The target was the bacterial nitrite-sensitive transcriptional repressor NsrR: MYLTQHTDYGLRVLIYTAINDDALVNISTIAVTYGISKSHLMKVVTALVKGGFLHSVRGKGGGLRLAAPPDRINIGSVVRHLEPMQLVECMGENNECLITPSCRLTGILGGAMKSFFTYLDGFTLQDLLNKPTYDLLYEPRIPIAVQ

The starting antibody Fv, numbered sequentially along each chain, was: VH: DVQLQESGPSLVKPSQTLSLTCSVTGDFIRFEYWSWIRKFPGNRLEYMGYVSYSGSPYYNPSLKSRISITRDTSKNQYYLDLNSVTTEDTATYYCANNAGSYWGQGTLVTVSA VL: DIVLTQSPATLSVTPGNSVSLSCRASQSVDNHLHWYQQKSHESPRLLIKAASKRLSGIPSRFSGSGSGTDFTLSINSVETEDFGMYFCQQSYTDIDTFGGGTKLEIK

Backbone model:
């Protein structure tokens, strides 16, 4: 099991936007910074806006901003929003598995999934921010060389 | 625009504490990391350490027993204290953000009897 | 500690010629490698961040390349204002380190 590219890109968008919180952030700039296609990134941004993690401002001077402070954006919530998490057919609500009432596999995998999200629920976007990432991703508004 | 300016003494006697202030003006950045760097005679640069936006400091291990970096967010100021200085601490001292995009002009501090 | 080794220590060049400056890290720093120029009596000036990203206002004759442990700063058609010291810096860890510098001087 592994997280989709969609979730990885979603977390990267949130990190970039948190670090560059002194202005609205341009989607094209994020795409160039990470080497990601703009079309992929727009799908991710749309999902994050729908989930209440980003605000999008349209028009001239528009861009992206976090919808909440980084210490209030839960990583488990972001991953739940971006990932489809059905491990086996028997975990689906419309699936009529003949062994579902007595199936230990569904219980074991459900427990593992709960443990996965329990761990992630202990983290916020703030926990992903550190000095090396800031030094790499921060974009100054007026470069010192322009003087 | 963000501007940084170092202030403090230009001459310090051996065994004393070197105290410098970095004053930050312009737009405030919530997640900024602020550092002190010094340049010795002979063009060697040494990263001394930083203070995070939350007030947590990190120090170069070579200086850990002598250095303190603190901040006062109400004044938009960051401070360097270097204890028990010797002539080997003679250098130009810079404050800068950790991304390296904003630097002060630097202040030469001479340690001499 | 991550050691950055810059070579050559001094590079003499006639204006108009192109040069390359090397920076090698003792362990991988991914793309957390930055290039600075420092002229006499001036503060360091950030030229290139993240190995290859030229900052706004930096002339296009400057370019950076590399990743991991081997990095290059290239200056195409050196101009007289380019002479001075050049430093690489890693920010992969919480405590940065700088290279020893390359002095670019007129031949």
């Amino acid at each position: 099991m592994y997280l989709t590219q969609h979730t990885d890109y979603g977390l990267r968008v949130l990190i970039y936007t948190a670090i560059n919180d002194d202005a609205l952030v341009n989607i094209s700039t994020i795409a160039v910074t990470y080497g990601i296609s703009k079309s992929h990134l727009m799908k991710v941004v749309t999902a994050l806006v729908k989930g209440g993690f980003l605000h999008s401002v349209r028009g001239k001077g528009g861009g992206l901003r976090l919808a909440a402070p980084p210490d209030r954006i839960n990583i488990g919530s972001v991953v739940r929003h971006l990932e489809p998490m059905q491990l086996v057919e028997c975990m689906g609500e419309n699936n009529e598995c003949l062994i579902t009432p007595s199936c230990r596999l569904t219980g074991i995998l459900g427990g593992a999934m709960k443990s996965f999200f329990t761990y992630l629920d202990g983290f916020t976007l703030q926990d992903l921010l550190n000095k090396p990432t800031y030094d790499l991703l921060y974009e100054p508004r007026i470069p010192i060389a322009v003087q | 625009d963000v501007q940084l300016q170092e202030s403090g003494p230009s001459l310090v006697k051996p065994s004393q504490t070197l105290s410098l202030t970095c004053s930050v003006t312009g737009d405030f950045i919530r997640f900024e990391y602020w550092s002190w760097i010094r340049k010795f005679p002979g063009n060697r640069l040494e990263y001394m350490g930083y203070v995070s936006y939350s007030g947590s400091p990190y120090y170069n291990p070579s200086l850990k027993s002598r250095i303190s970096i603190t901040r006062d967010t109400s004044k938009n100021q960051y401070y360097l204290d270097l204890n028990s200085v010797t002539t080997e601490d003679t250098a130009t001292y810079y404050c800068a953000n950790n991304a390296g995009s904003y630097w002060g002009q630097g202040t030469l501090v001479t340690v001499s009897a | 500690d991550i050691v950055l080794t810059q070579s050559p220590a001094t590079l003499s060049v006639t204006p108009g010629n192109s040069v390359s400056l090397s920076c090698r890290a003792s362990q991988s720093v991914d793309n957390h490698l930055h290039w600075y120029q420092q002229k006499s009596h001036e503060s360091p000036r950030l030229l290139i961040k993240a190995a290859s990203k030229r900052l706004s206002g930096i002339p296009s004759r400057f370019s950076g390349s590399g990743s991991g442990t081997d990095f290059t700063l290239s200056i195409n058609s050196v101009e007289t204002e380019d002479f001075g010291m050049y430093f690489c810096q890693q920010s992969y860890t919480d405590i940065d380190t700088f290279g020893g510098g390359t002095k670019l001087e007129i031949k």

All structures and outcomes here were computed rather than measured, with each change in binding reflecting how a structure prediction model scored the variant's interface.

The first variant, VH Tyr50→Phe, was inferior to the starting design by the score. In CDR-H2, the tyrosine had packed against target Lys131. Phenylalanine kept the ring but lacked the hydroxyl, and the complex could no longer be modelled with confidence. A polar tip may have suited the charged lysine, although no hydrogen bond had been seen. The starting design remained the incumbent.

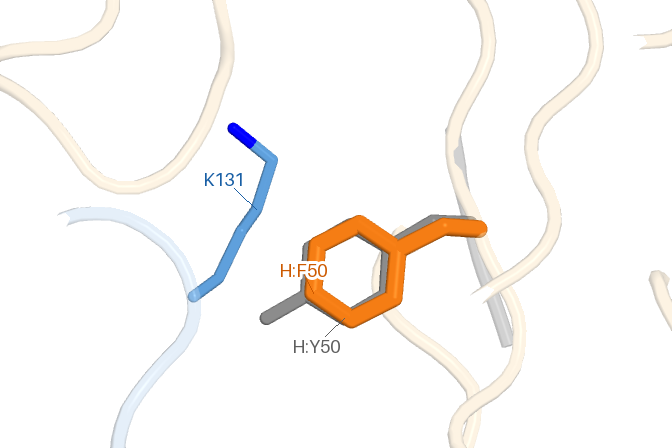
VH Tyr50→Phe near target Lys131, overlaid on the earlier pose, with the old side chain gray, the new one orange and target residues blue. Dashes in these pictures mark polar contacts in a single prediction; some don't hold up in repeat predictions, and the text doesn't count them.

VL Asn31→Leu, in CDR-L1, was predicted to diminish binding. The asparagine had only grazed target Leu136. Pairing two leucines can bury hydrophobic surface, but this variant had no reliable pose, and so marginal an original contact did not explain the loss.

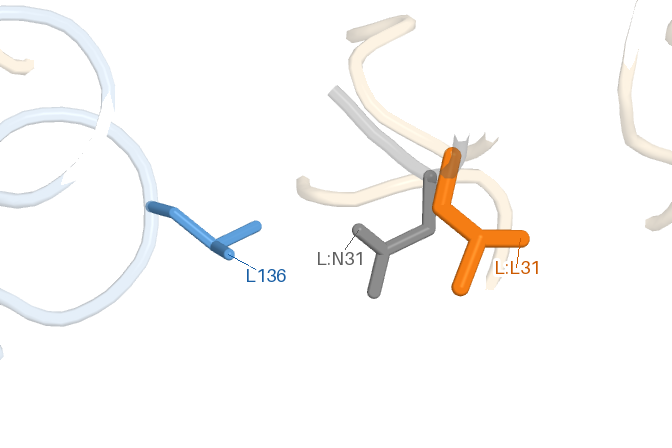
VL Asn31→Leu beside target Leu136, superimposed on the earlier pose.

The CDR-L2 mutation VL Lys53→Asn was inferior by the score. The lysine had formed a salt bridge with target Glu139, which a shorter, neutral amide could not reproduce. Losing that charge pair was a plausible cause, though the variant's own placement was uncertain.

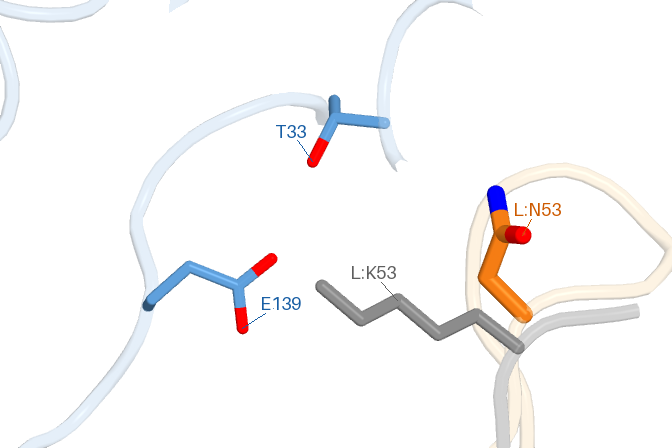
VL Lys53→Asn with target Thr33 and Glu139, overlaid on the earlier pose.

Together, VH Arg30→Ile and VL Ser91→Ala were predicted to diminish binding. The CDR-H1 arginine had brushed target Asp21, Pro69 and Pro70, while the CDR-L3 serine had rested against target Asp135. Both mutations removed polar groups near acidic residues. With no dependable model of the complex and neither mutation tested alone, the loss could not be assigned to either.

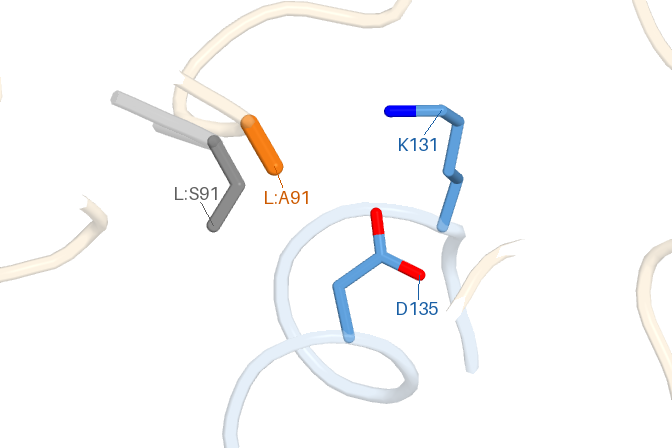
VL Ser91→Ala with target Lys131 and Asp135.

With VL Asp94→Trp, the design was inferior to the incumbent by the score. This CDR-L3 aspartate had made only glancing contact with target Lys131 and Pro132. The large indole may have crowded the loop or cost it a weak attraction to the lysine, but no confident pose emerged to distinguish these possibilities.

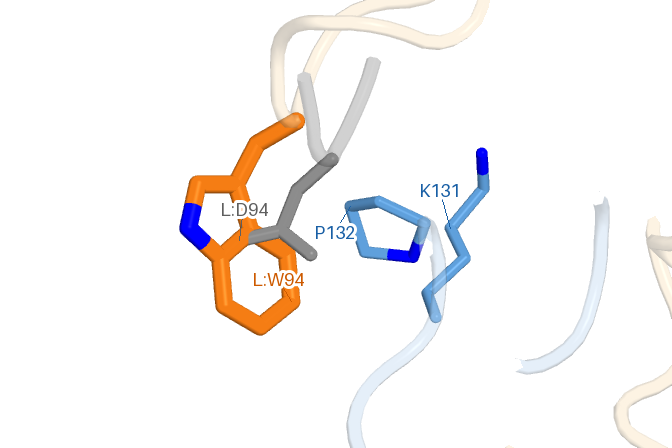
VL Asp94→Trp near target Lys131 and Pro132, laid onto the earlier pose.

VH Asp27→Trp, in CDR-H1, was predicted to diminish binding. The aspartate had both lain against target Arg141 and formed a salt bridge with it. Tryptophan can stack on arginine, but the modelling established no such arrangement, suggesting that the complementary charge had served this design better.

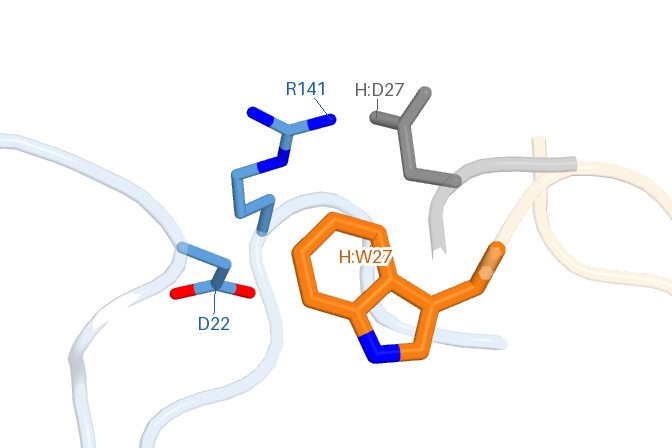
VH Asp27→Trp with target Asp22 and Arg141, superimposed on the earlier pose.

The score rated VL Ser56→Trp inferior. The CDR-L2 serine had held no consistent contact with the target, and the tryptophan variant could not be placed reliably. The contacts offered no explanation, and the starting design was still the incumbent.

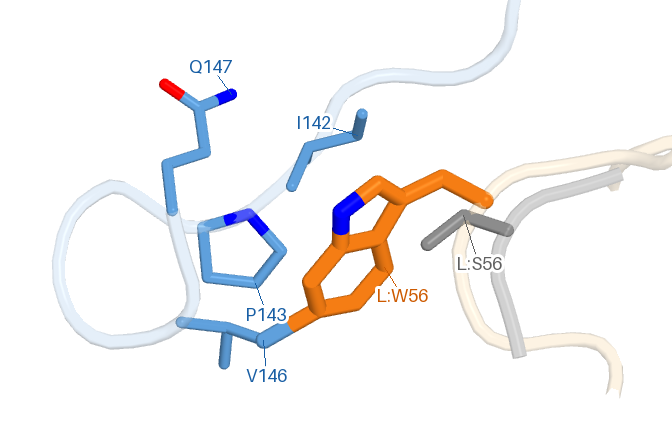
VL Ser56→Trp with target Ile142, Pro143, Val146 and Gln147.

VH Phe31→Val was predicted to boost binding, and this variant became the incumbent. In CDR-H1, the phenylalanine had packed against target Asp21, Pro70 and Leu129, whereas the smaller valine just skimmed target Tyr134. Elsewhere, framework VH Tyr47 gained a hydrogen bond to target Lys131, and VH Ala99 settled against target Asp135.

Other contacts disappeared: VH Ile29 left target Tyr138, VH Glu32 lost its hydrogen bond to target Tyr134, and VH Asn98 no longer lay against target Lys131. The benefit therefore seemed to come from redistributed contacts, perhaps because removing the ring let the Fv sit better on the target helix bearing Lys131 and Asp135.

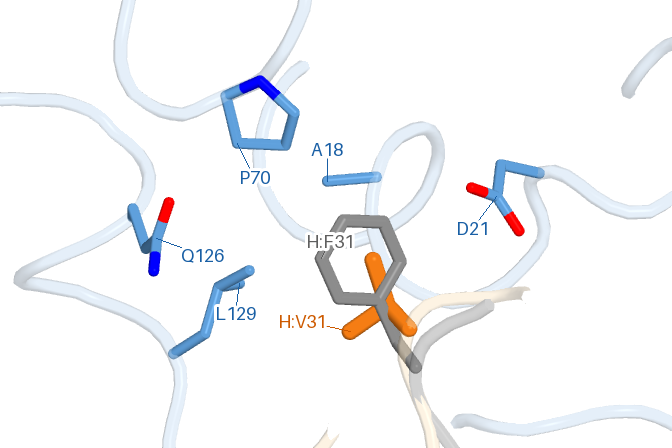
VH Phe31→Val with target Ala18, Asp21, Pro70, Gln126 and Leu129.

VL Thr93→Trp was far inferior to the new incumbent by the score. The CDR-L3 threonine had scarcely touched target Pro132. Aromatic rings often pack well on proline, but this variant yielded no trustworthy pose. The loop may have lacked room for so large a side chain.

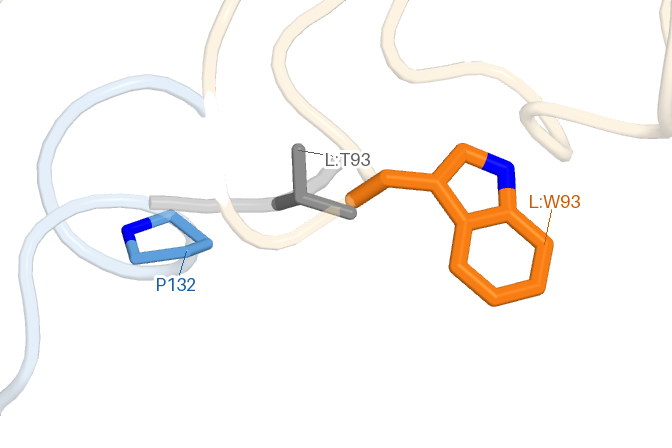
VL Thr93→Trp beside target Pro132, overlaid on the earlier pose.

VL Asp94→Phe was predicted to diminish binding sharply. The aspartate had still lain at the fringe of target Lys131 and Pro132, and replacing it again left the pose uncertain. Phenylalanine and tryptophan both added bulk and removed a negative charge, so either property could have accounted for the two results.

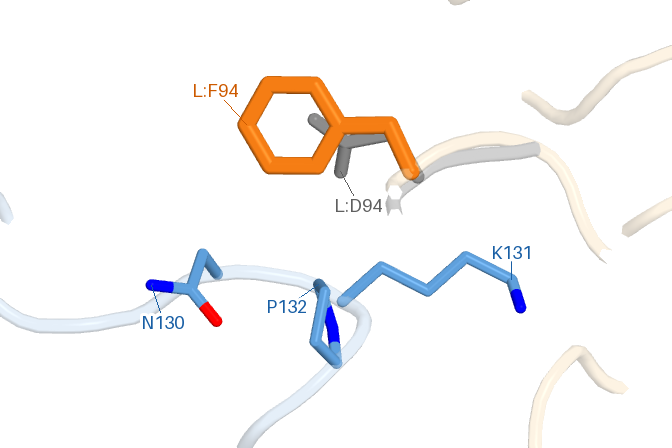
VL Asp94→Phe with target Asn130, Lys131 and Pro132, laid onto the earlier pose.

By the score, VH Tyr33→Gly was greatly inferior. This CDR-H1 tyrosine had packed against target Asn130, Lys131 and Tyr134. Glycine removed the entire side chain and allowed the backbone more freedom. The complex lost its confident placement, probably because the ring had been a central support.

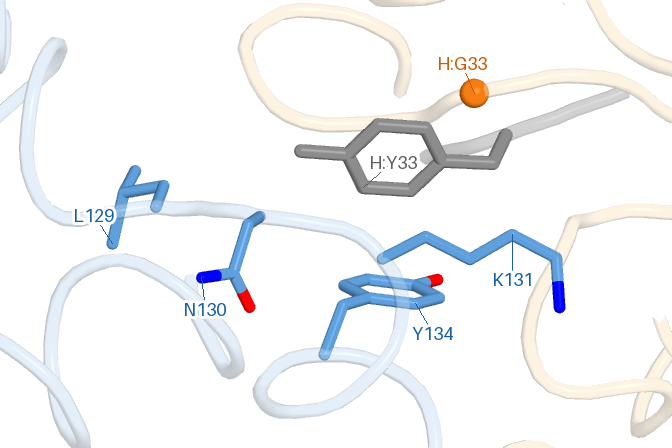
VH Tyr33→Gly with target Leu129, Asn130, Lys131 and Tyr134.

In CDR-H3, VH Ser101→Thr was predicted to diminish binding markedly. The serine had lain against target Pro140 in the starting design but had no persistent contact in the incumbent, and the variant had no reliable pose. The contacts did not explain such a large effect from one methyl group, though branching near the backbone might have disturbed this short loop.

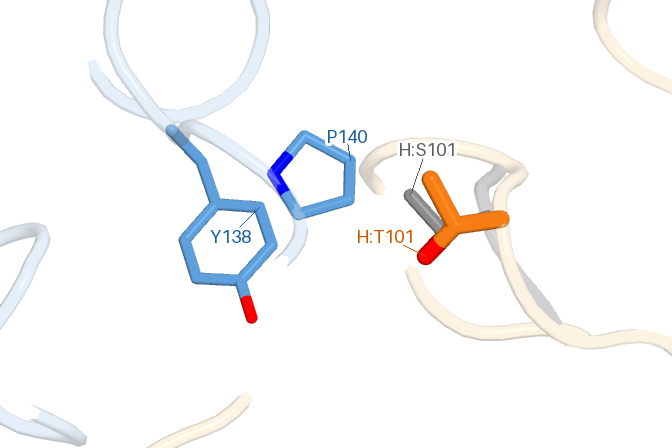
VH Ser101→Thr near target Tyr138 and Pro140, superimposed on the earlier pose.

VH Asn98→Trp, also in CDR-H3, was far inferior by the score. The asparagine had no stable target contact in the incumbent, so no lost interaction accounted for the result, and the variant's binding mode was unresolved. An indole may simply have been too large beside VH Ala99, which lay directly against the target.

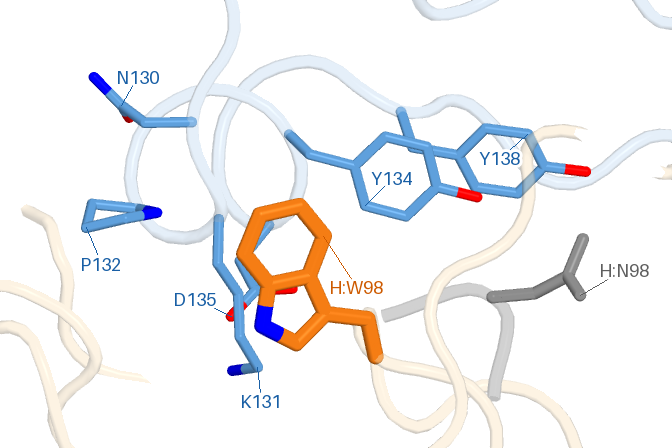
VH Asn98→Trp with target Asn130, Lys131, Pro132, Tyr134, Asp135 and Tyr138, overlaid on the earlier pose.

VH Glu32→Pro was predicted to boost binding and was carried forward with VH Val31 in the new incumbent. Both the old and new CDR-H1 side chains packed against target Tyr134, the glutamate's hydrogen bond having already gone. The pose shifted, and VL Ser56 lost a contact it had acquired with target Ile142. Proline may have helped by stiffening the loop and offering the tyrosine ring a compact, nonpolar surface.

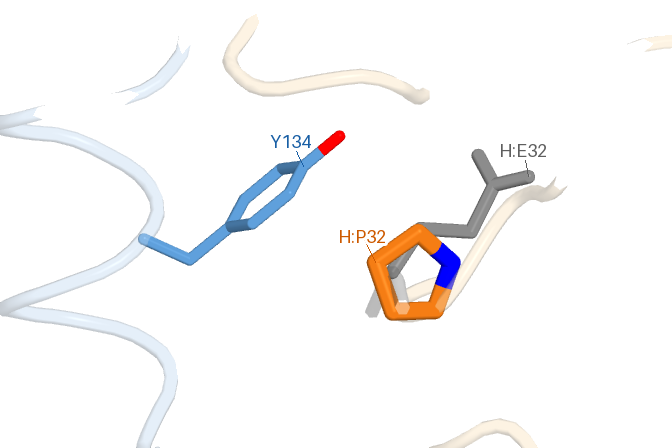
VH Glu32→Pro beside target Tyr134.

Tested again on this incumbent, VL Thr93→Trp was far inferior by the score. The threonine had still made only light contact with target Pro132, and the tryptophan variant again could not be positioned with confidence. The same result in two backgrounds strengthened the inference that this CDR-L3 site tolerated bulk poorly.

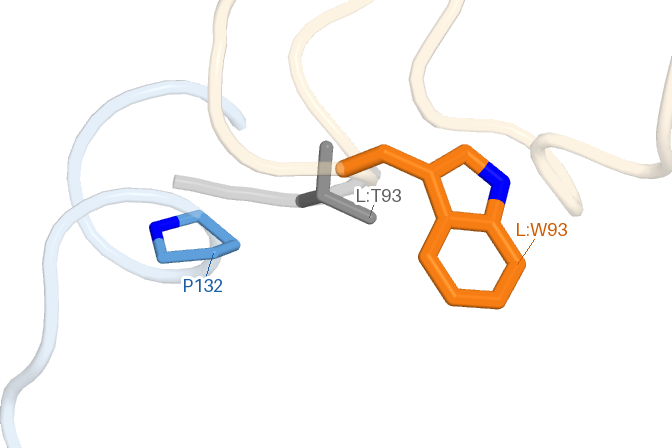
VL Thr93→Trp near target Pro132.

The CDR-L3 pair VL Tyr92→Arg and VL Asp96→Ser was superior by the score, and both mutations entered the incumbent. The arginine grazed target Pro132 just as the tyrosine had. The aspartate had formed a salt bridge with target Lys131 but had also sat close to the like charge of target Asp135; the serine made no steady target contact. Relief of that repulsion may have outweighed the lost bridge, and both mutations made the loop's net charge more positive. Neither was tested separately, so the credit belonged to the pair.

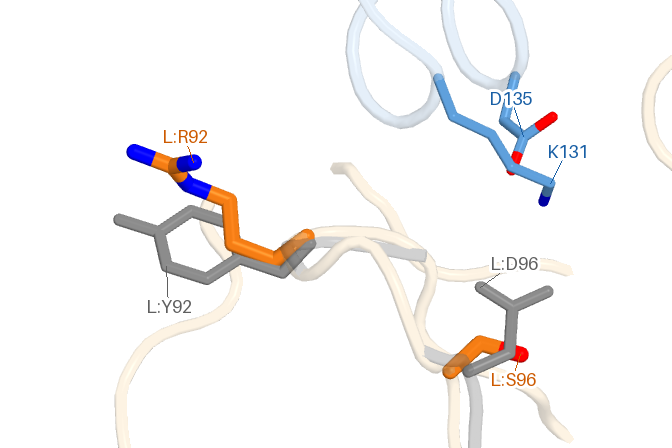
VL Asp96→Ser and VL Tyr92→Arg with target Lys131 and Asp135.

VH Arg30→Asn was about equal to the incumbent by the score and was not retained. The CDR-H1 arginine had by then formed a salt bridge with target Asp21, whereas the asparagine had no lasting target contact. VL Lys53 also lost a hydrogen bond to target Thr33. Both interactions apparently contributed little in this background.

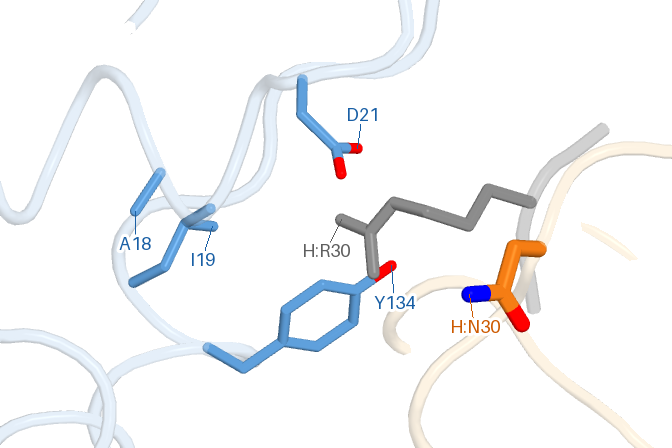
VH Arg30→Asn with target Ala18, Ile19, Asp21 and Tyr134.

The best design combined VH Phe31→Val, VH Glu32→Pro, VL Tyr92→Arg and VL Asp96→Ser. It was far superior to the starting design by the score, although its interface was predicted with only moderate confidence.

Its sequence was: VH: DVQLQESGPSLVKPSQTLSLTCSVTGDFIRVPYWSWIRKFPGNRLEYMGYVSYSGSPYYNPSLKSRISITRDTSKNQYYLDLNSVTTEDTATYYCANNAGSYWGQGTLVTVSA VL: DIVLTQSPATLSVTPGNSVSLSCRASQSVDNHLHWYQQKSHESPRLLIKAASKRLSGIPSRFSGSGSGTDFTLSINSVETEDFGMYFCQQSRTDISTFGGGTKLEIK

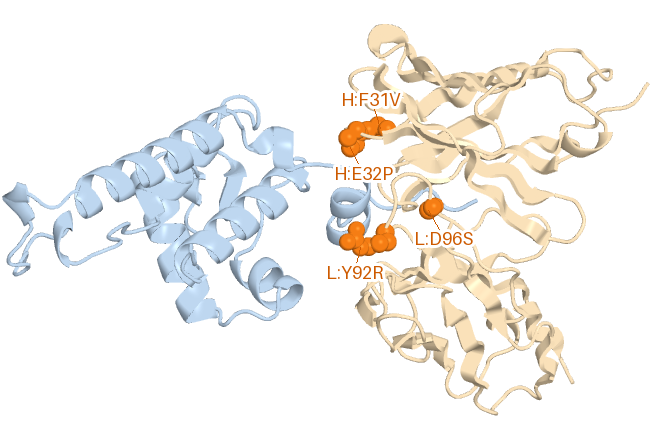
The final complex, with the target pale blue, the binder pale orange and side chains that differ from the start shown as orange spheres.

The predictions favored a binder centered on the target's helical stretch from Lys131 to Leu136 and the following loop through Ile142. Around target Lys131, they favored tyrosines, which combine packing with hydrogen bonding. VH Tyr33 packed on target Asn130, Lys131 and Tyr134 and bonded to the lysine's backbone, VH Tyr50 lay against the same lysine, and VH Tyr47 hydrogen-bonded to it. Compact residues suited the region by target Tyr134, with valine preferred at VH 31 and proline at VH 32.

Small side chains were also favored in CDR-H3. In the final model, VH Asn98 hydrogen-bonded to target Tyr134 and Tyr138, VH Ala99 fitted against target Tyr134, Asp135 and Tyr138, and VH Ser101 met target Pro140. In the light chain, VL His32 covered target Pro132 and Leu136, VL Lys49 bonded to the backbone of target Asp135, Leu136 and Tyr138, and VL Ser91 rested on target Asp135. A positive charge at VL 53 suited target Glu139, while VL Arg92 with neutral VL Ser96 was preferred to the original pair.

The predictions argued against stripping the ring from VH Tyr33 or the hydroxyl from VH Tyr50, enlarging VH Asn98 or VH Ser101, and, more tentatively, placing an acid beside target Asp135. They also disfavored the large hydrophobic replacements tried at VH 27 and VL 31, 56, 93 and 94, even where the original residue had made little or no contact with the target.